# A nanobody against an archaeal translation initiation factor

A phenylalanine in a loop marks this site on translation initiation factor 2 subunit beta from Candidatus Helarchaeota archaeon, and several side chains of the starting nanobody (VHH) gather around it. All structures and binding effects described here are computed, and none has been measured.

Target sequence: MDDKAYEELLQRAMSKIPKKVFEHSRFKIPTIRLFFEGNKTSILNFKEIADLLNRNPQHIMKFFLRELATRGNYEGNRATFIGRFGQLTLKSLMKRYTDKFVLCQFCHKPETRIIKEGKFLYLQCQACGAKESVKAI

Starting nanobody: QVQLVESGGALVQPGGSLRLSCAASGFTLTSFIQRWYRQAPGKEREWVAGMLPDGSRTSYEDSVKGRFTISRDDARNTVYLQMNSLKPEDTAVYYCNVYLDDDYWGQGTQVTVSS

The two are predicted to dock like this:
Amino acid sequence: MDDKAYEELLQRAMSKIPKKVFEHSRFKIPTIRLFFEGNKTSILNFKEIADLLNRNPQHIMKFFLRELATRGNYEGNRATFIGRFGQLTLKSLMKRYTDKFVLCQFCHKPETRIIKEGKFLYLQCQACGAKESVKAI
Amino acid sequence: QVQLVESGGALVQPGGSLRLSCAASGFTLTSFIQRWYRQAPGKEREWVAGMLPDGSRTSYEDSVKGRFTISRDDARNTVYLQMNSLKPEDTAVYYCNVYLDDDYWGQGTQVTVSS
Repeated sequence: MDDKAYEELLQRAMSKIPKKVFEHSRFKIPTIRLFFEGNKTSILNFKEIADLLNRNPQHIMKFFLRELATRGNYEGNRATFIGRFGQLTLKSLMKRYTDKFVLCQFCHKPETRIIKEGKFLYLQCQACGAKESVKAI
Repeated sequence: QVQLVESGGALVQPGGSLRLSCAASGFTLTSFIQRWYRQAPGKEREWVAGMLPDGSRTSYEDSVKGRFTISRDDARNTVYLQMNSLKPEDTAVYYCNVYLDDDYWGQGTQVTVSS
């Protein structure tokens, strides 16, 4: 994740995170909107989800491609994958992404950011201040 | 071999108390964040509590704050969950968890709160 894109995501996160999420410490990912076309599956609201998670869509995309063992691209506001993947599979995968790269390893709150220091990645929590390593994808 | 073994789960009445234990082997527990999770029947596994590697801070899910306490015994390489004022909604399989190079889980211990 480059520094400019990260800074933009941070600003958007602070202005776009619903007050309800901050006040209640609860976090809910929107329902994934799927579209099937031949042997392809698209997530139509992929950008909306990435914005809510305050993450670079390409970072989420990289995780999905590895876990689904397929090819695809992120274009416009949607992610497209070769293969037919159902709602439950993609929802489960988005939860796994969130658990590993978004939720604080200590306090479980979503107000976090990924920091690159040299070759290493860290998940820094803005709610509790914890800073813990996270594996690159 | 990294291994986590939970114990102490039992059937208790509402308002009762239990202490769960999680014995760790194959690694030093105090080098990683220790966490407790639980999974009720038909539900997804949910986070319950966490402790920093140095033990300086603890954190809790809102529904258990004030009732549950995470602690540990460094000499025994064991983390605990003291559960007080138990309610029927606390009924679940409880798991301890650490993240080293991946998530490691125990097999879980059953807690049932029923009159």

Numbering is sequential along each chain, not by an antibody scheme. The binder's Ile33, Leu52, Arg57 and Ser59 surround that phenylalanine, target Phe106. Framework Trp47 rests on target Cys107 and His108, and Glu44 on target Lys95, while Asp102 and Asp103 of CDR3 form salt bridges with target Lys100. Each variant is built on the incumbent, the best design so far.

## 1. I33H+R35H

I33H+R35H makes a far poorer predicted binder. In the incumbent's CDR1, Ile33 lies against target Gln105, Phe106 and Glu132, and Arg35 grazes Gln105. With two histidines, no reliable pose emerges. Losing an aliphatic side chain beside Phe106 may matter, but neither swap is tested alone.

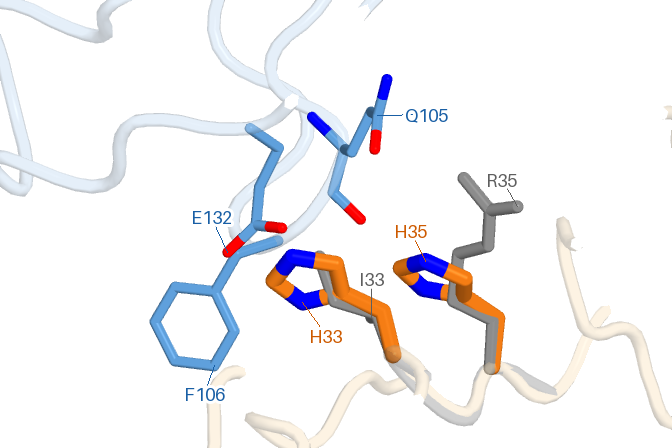
I33H+R35H overlaid on the earlier pose near target Gln105, Phe106 and Glu132, with old side chains gray, new ones orange and target residues blue. Each close-up shows one of several predicted models, with close polar atoms joined by dashes; the discussion ignores those that don't recur across predictions.

## 2. Y99D

Y99D is predicted to diminish binding sharply. Tyr99 of CDR3 only brushes target Lys100, Gln105 and Lys135, yet the aspartate variant cannot be placed with confidence. Such light contacts do not explain so large a loss.

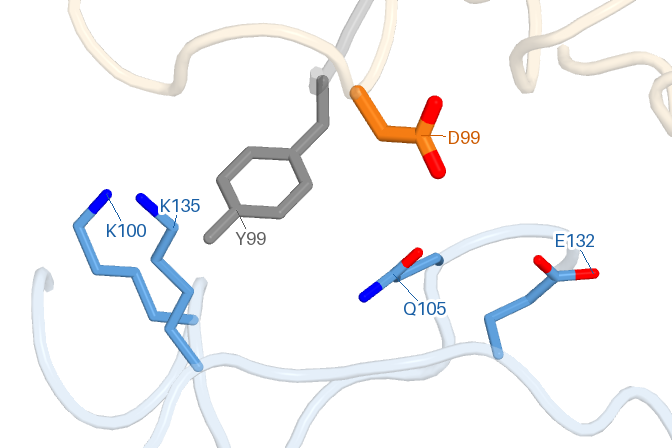
Y99D overlaid on the earlier pose, with target Lys100, Gln105, Glu132 and Lys135.

## 3. R57Y+S59T

With R57Y+S59T, the nanobody is much less likely to bind, by the model. Both original CDR2 residues touch target Phe106 and hydrogen-bond to the target backbone, Arg57 at Cys128 and Ser59 at Phe106. The variant has no dependable pose. Tyrosine and threonine can donate hydrogen bonds too, but perhaps not with the required geometry.

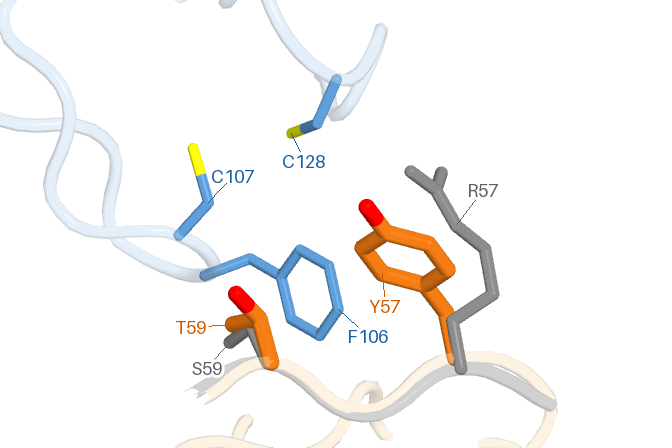
R57Y+S59T overlaid on the earlier pose, with target Phe106, Cys107 and Cys128.

## 4. L52I

L52I yields a much poorer predicted binder. Leu52 of CDR2 leans on target Phe106, and with isoleucine the binding mode becomes uncertain. The two are isomers, so branching nearer the backbone may spoil the fit.

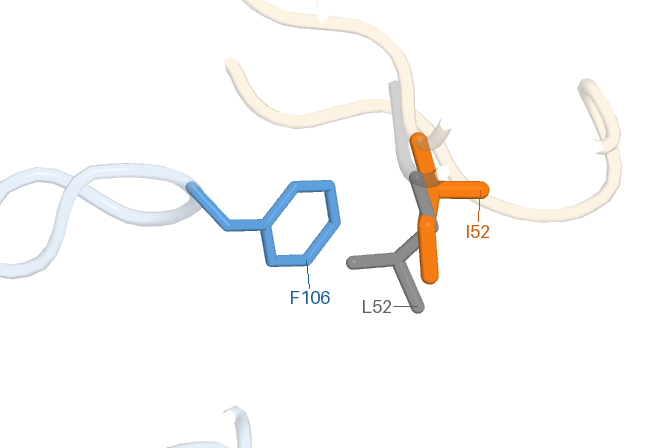
L52I beside target Phe106.

## 5. R35H+S59I

R35H+S59I is predicted to diminish binding greatly. Binder Arg35 has only a marginal contact to lose, whereas Ser59 sits against target Phe106 and Cys107 and bonds to the backbone. Isoleucine adds bulk and removes the hydroxyl, which could explain the lack of a clear pose, though histidine may contribute.

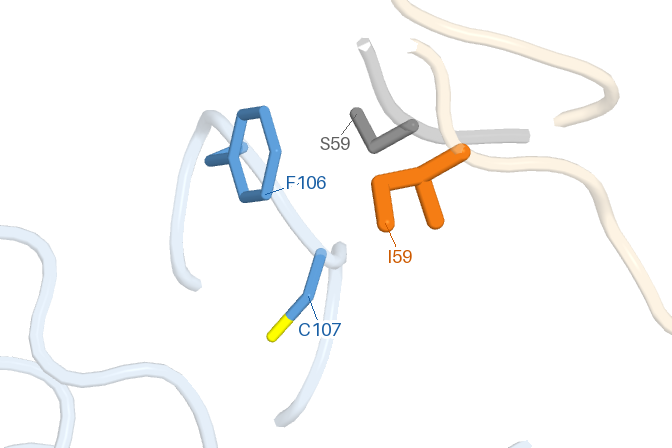
S59I beside target Phe106 and Cys107.

## 6. R35L+S59D

R35L+S59D leaves the nanobody far less likely to bind, by the model. No convincing pose remains. Aspartate at binder position 59 is a poor substitute for serine as a hydrogen-bond donor, and leucine at 35 removes a polar group near target Gln105. Either could be responsible.

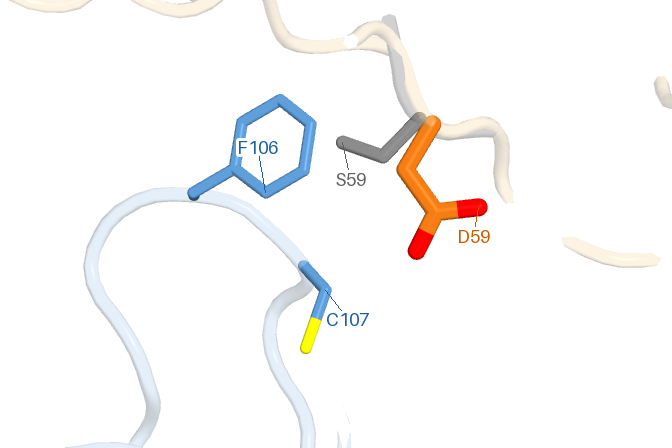
S59D overlaid on the earlier pose, with target Phe106 and Cys107.

## 7. D101L

D101L is predicted to boost binding, and this variant replaces the starting design as incumbent. The backbone of Asp101 in CDR3 hydrogen-bonds to target Lys135, while leucine finds no lasting contact. The gains appear elsewhere: binder Arg35 bonds to target Gln105, and binder Tyr99 settles against Gln105 and bonds to the backbone of target Ser133. The benefit seems indirect, perhaps through a reseated CDR3.

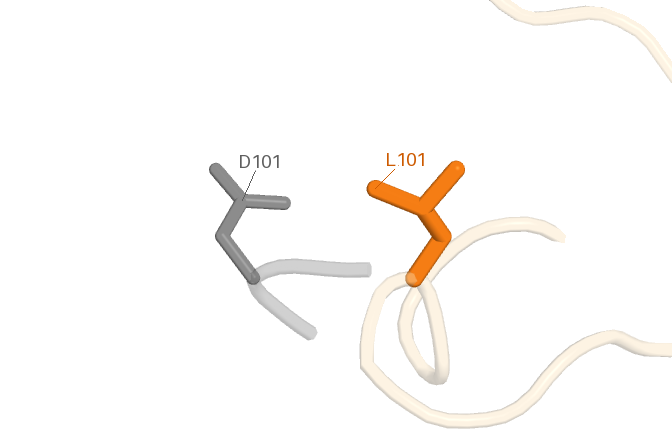
D101L with the old binder overlaid on the new pose and no target residue near enough to draw.

## 8. R57K+D102T

The R57K+D102T variant is a poorer predicted binder and is set aside. Lysine at 57 still touches target Phe106 but lacks arginine's bond to the Cys128 backbone, plausibly because it is shorter. Binder Asp102 by now only skims target Lys100, and threonine makes no persistent contact. The two effects cannot be separated.

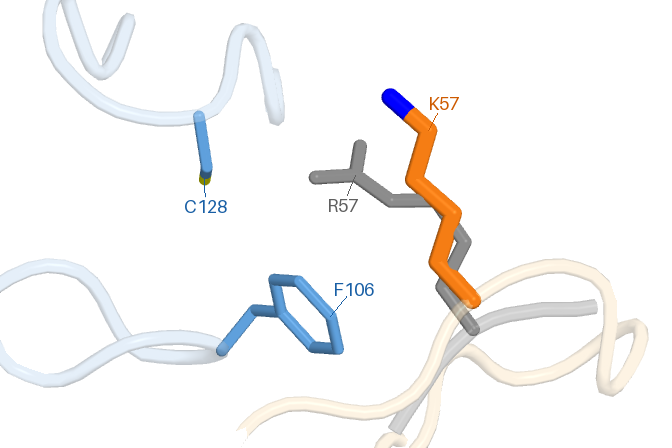
R57K beside target Phe106 and Cys128.

## 9. I33L+L100K

I33L+L100K gives a better predicted binder, and both swaps are carried forward. Leucine at 33 keeps isoleucine's contacts with target Gln105 and Phe106 but drops Glu132. In CDR3, Leu100 lightly touches target Ser133 and Lys135, and the lysine replacing it has no stable partner. These contacts leave the improvement unexplained.

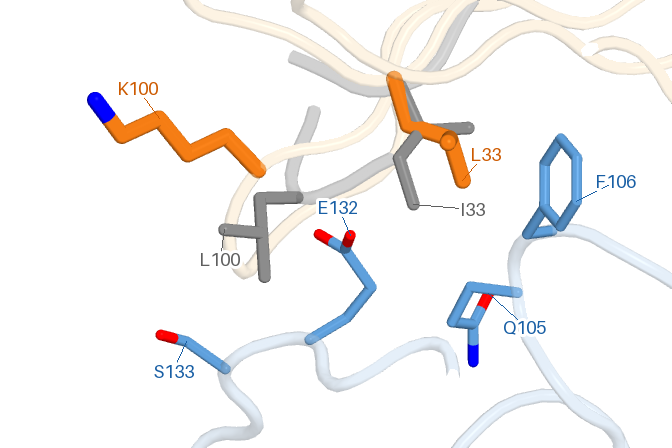
I33L+L100K with target Gln105, Phe106, Glu132 and Ser133.

## 10. G50S+L52F

G50S+L52F leaves predicted binding about level, so the incumbent stays. In CDR2, Gly50 hardly reaches target Phe106, whereas serine presses against it and bonds to its backbone. Phenylalanine at 52 keeps the Phe106 contact and adds target Ala130. However, binder Ser59 loses its own bond to the Phe106 backbone, so one hydrogen bond may simply replace another.

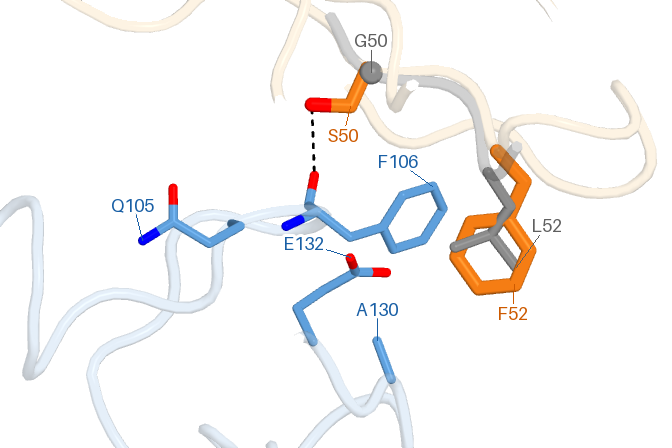
G50S+L52F with target Gln105, Phe106, Ala130 and Glu132.

## 11. R35K+L101S

With R35K+L101S, the design is more likely to bind, by the model, and becomes the incumbent. Binder Arg35 bonds to both side chain and backbone of target Gln105; lysine keeps only the side-chain bond. Binder Leu101, by this stage lying along target Ser133, Val134 and Lys135, gives way to a serine that bonds to Ser133 and pairs backbone to backbone with Lys135.

Elsewhere, binder Leu33 reaches target Glu132 and Asp102 forms a salt bridge with target Lys100, while Ser59 leaves target Cys107. Polar pairing at the end of the target strand may help, but neither swap can take sole credit.

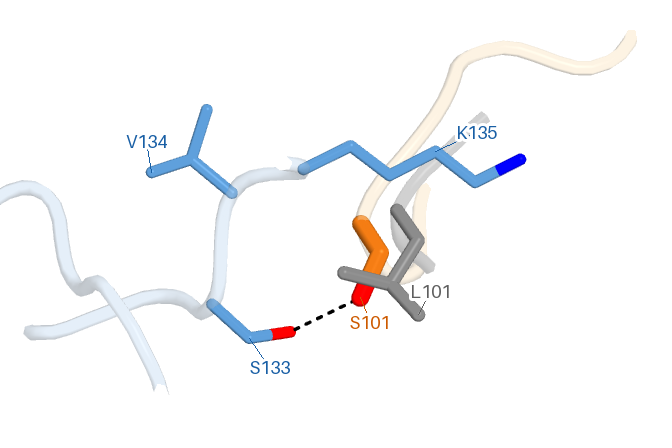
L101S beside target Ser133, Val134 and Lys135.

## 12. G50F+S59T

G50F+S59T is predicted to diminish binding severely. Binder Gly50 and Ser59 both lie near target Phe106, with the serine bonded to its backbone, and the variant finds no trustworthy pose. An added ring and methyl group may overcrowd this spot.

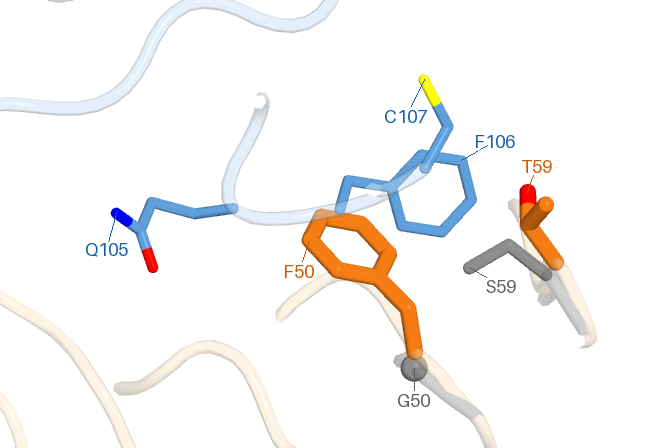
G50F+S59T overlaid on the earlier pose, with target Gln105, Phe106 and Cys107.

## 13. L33F

L33F produces a far poorer predicted binder. Phenylalanine touches target Gln105, Phe106 and Glu132 just as leucine does, and binder Tyr99 even gains a contact with Glu132. The contacts do not account for the drop, although the larger, rigid ring may fit awkwardly.

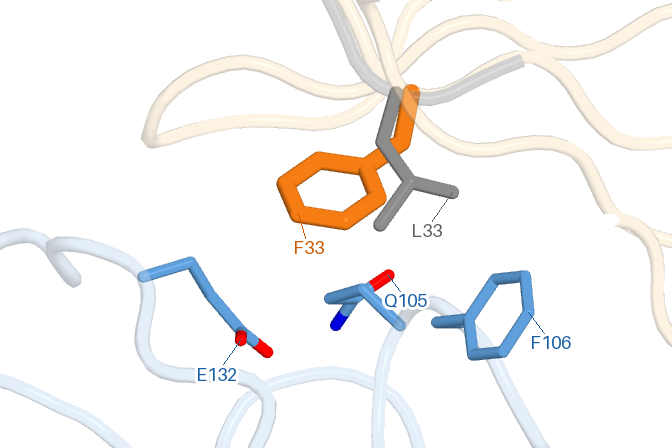
L33F beside target Gln105, Phe106 and Glu132.

## 14. K35R+Y99R

K35R+Y99R makes the nanobody less likely to bind, by the model. Arg35 regains its bond to the backbone of target Gln105, and Arg99 keeps tyrosine's contacts while adding a bond to Gln105. Yet three binder-to-target links disappear: Leu33 to Glu132, Ser101 to Ser133 and Asp102 to Lys100. The extra bonds at Gln105 seem to come at the expense of the surrounding interface.

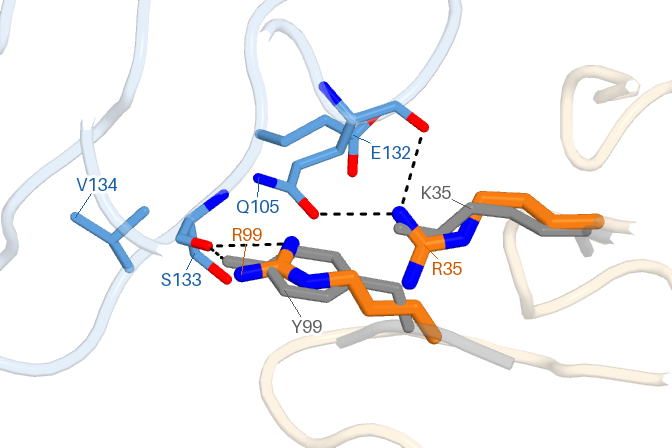
K35R+Y99R with target Gln105, Glu132, Ser133 and Val134.

## 15. L52M+S101I

After L52M+S101I, predicted binding is essentially unchanged, and neither swap is kept. Methionine takes over leucine's contact with target Phe106. Isoleucine gives up serine's two hydrogen bonds and instead rests on target Lys135, while binder Ser59 again touches target Cys107. Added packing may offset the lost bonds.

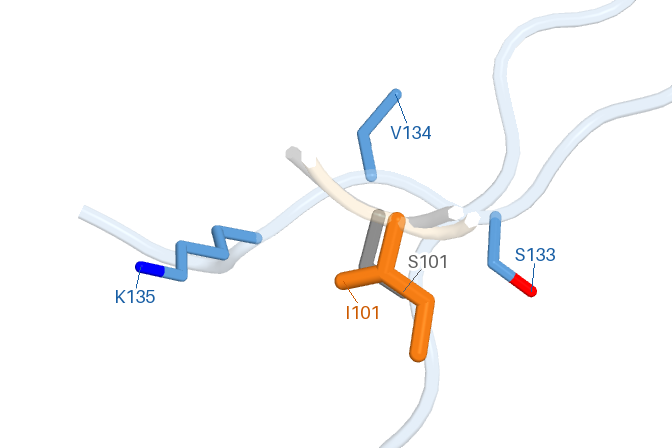
S101I beside target Ser133, Val134 and Lys135.

## The resulting design

The best design is variant 11, which carries I33L+R35K+L100K+D101S relative to the start. It is a far better predicted binder than the starting nanobody, with a confidently modelled interface.

Final sequence: QVQLVESGGALVQPGGSLRLSCAASGFTLTSFLQKWYRQAPGKEREWVAGMLPDGSRTSYEDSVKGRFTISRDDARNTVYLQMNSLKPEDTAVYYCNVYKSDDYWGQGTQVTVSS

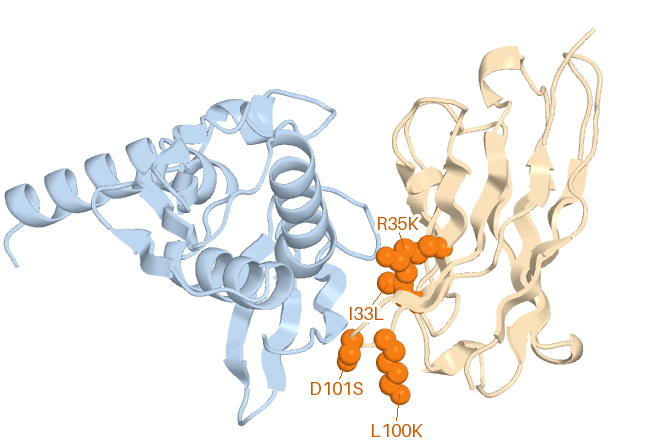
The whole final complex, with the target pale blue, the binder pale orange and side chains that differ from the start as orange spheres.

## What this target wants

Around target Phe106, the predictions favor leucines at binder positions 33 and 52, with Arg57 and Ser59 hydrogen-bonding to the target backbone. Position 52 also accepts methionine or phenylalanine, each seen only alongside another swap. Framework Trp47 and Glu44 add packing but are never varied.

The rest of the favored interface is more polar. Binder Lys35 and Tyr99 engage target Gln105, Tyr99 and Ser101 bond to target Ser133, and Asp102 pairs with target Lys100 and Lys135. Position 101 fares well with uncharged side chains, whether polar or aliphatic.

The predictions argue against phenylalanine at 33, isoleucine at 52 and aspartate at 99. Every variant replacing Arg57 or Ser59 also fares worse, though always with a second swap present. Extra contacts alone do not ensure better predicted binding, particularly when they displace existing ones.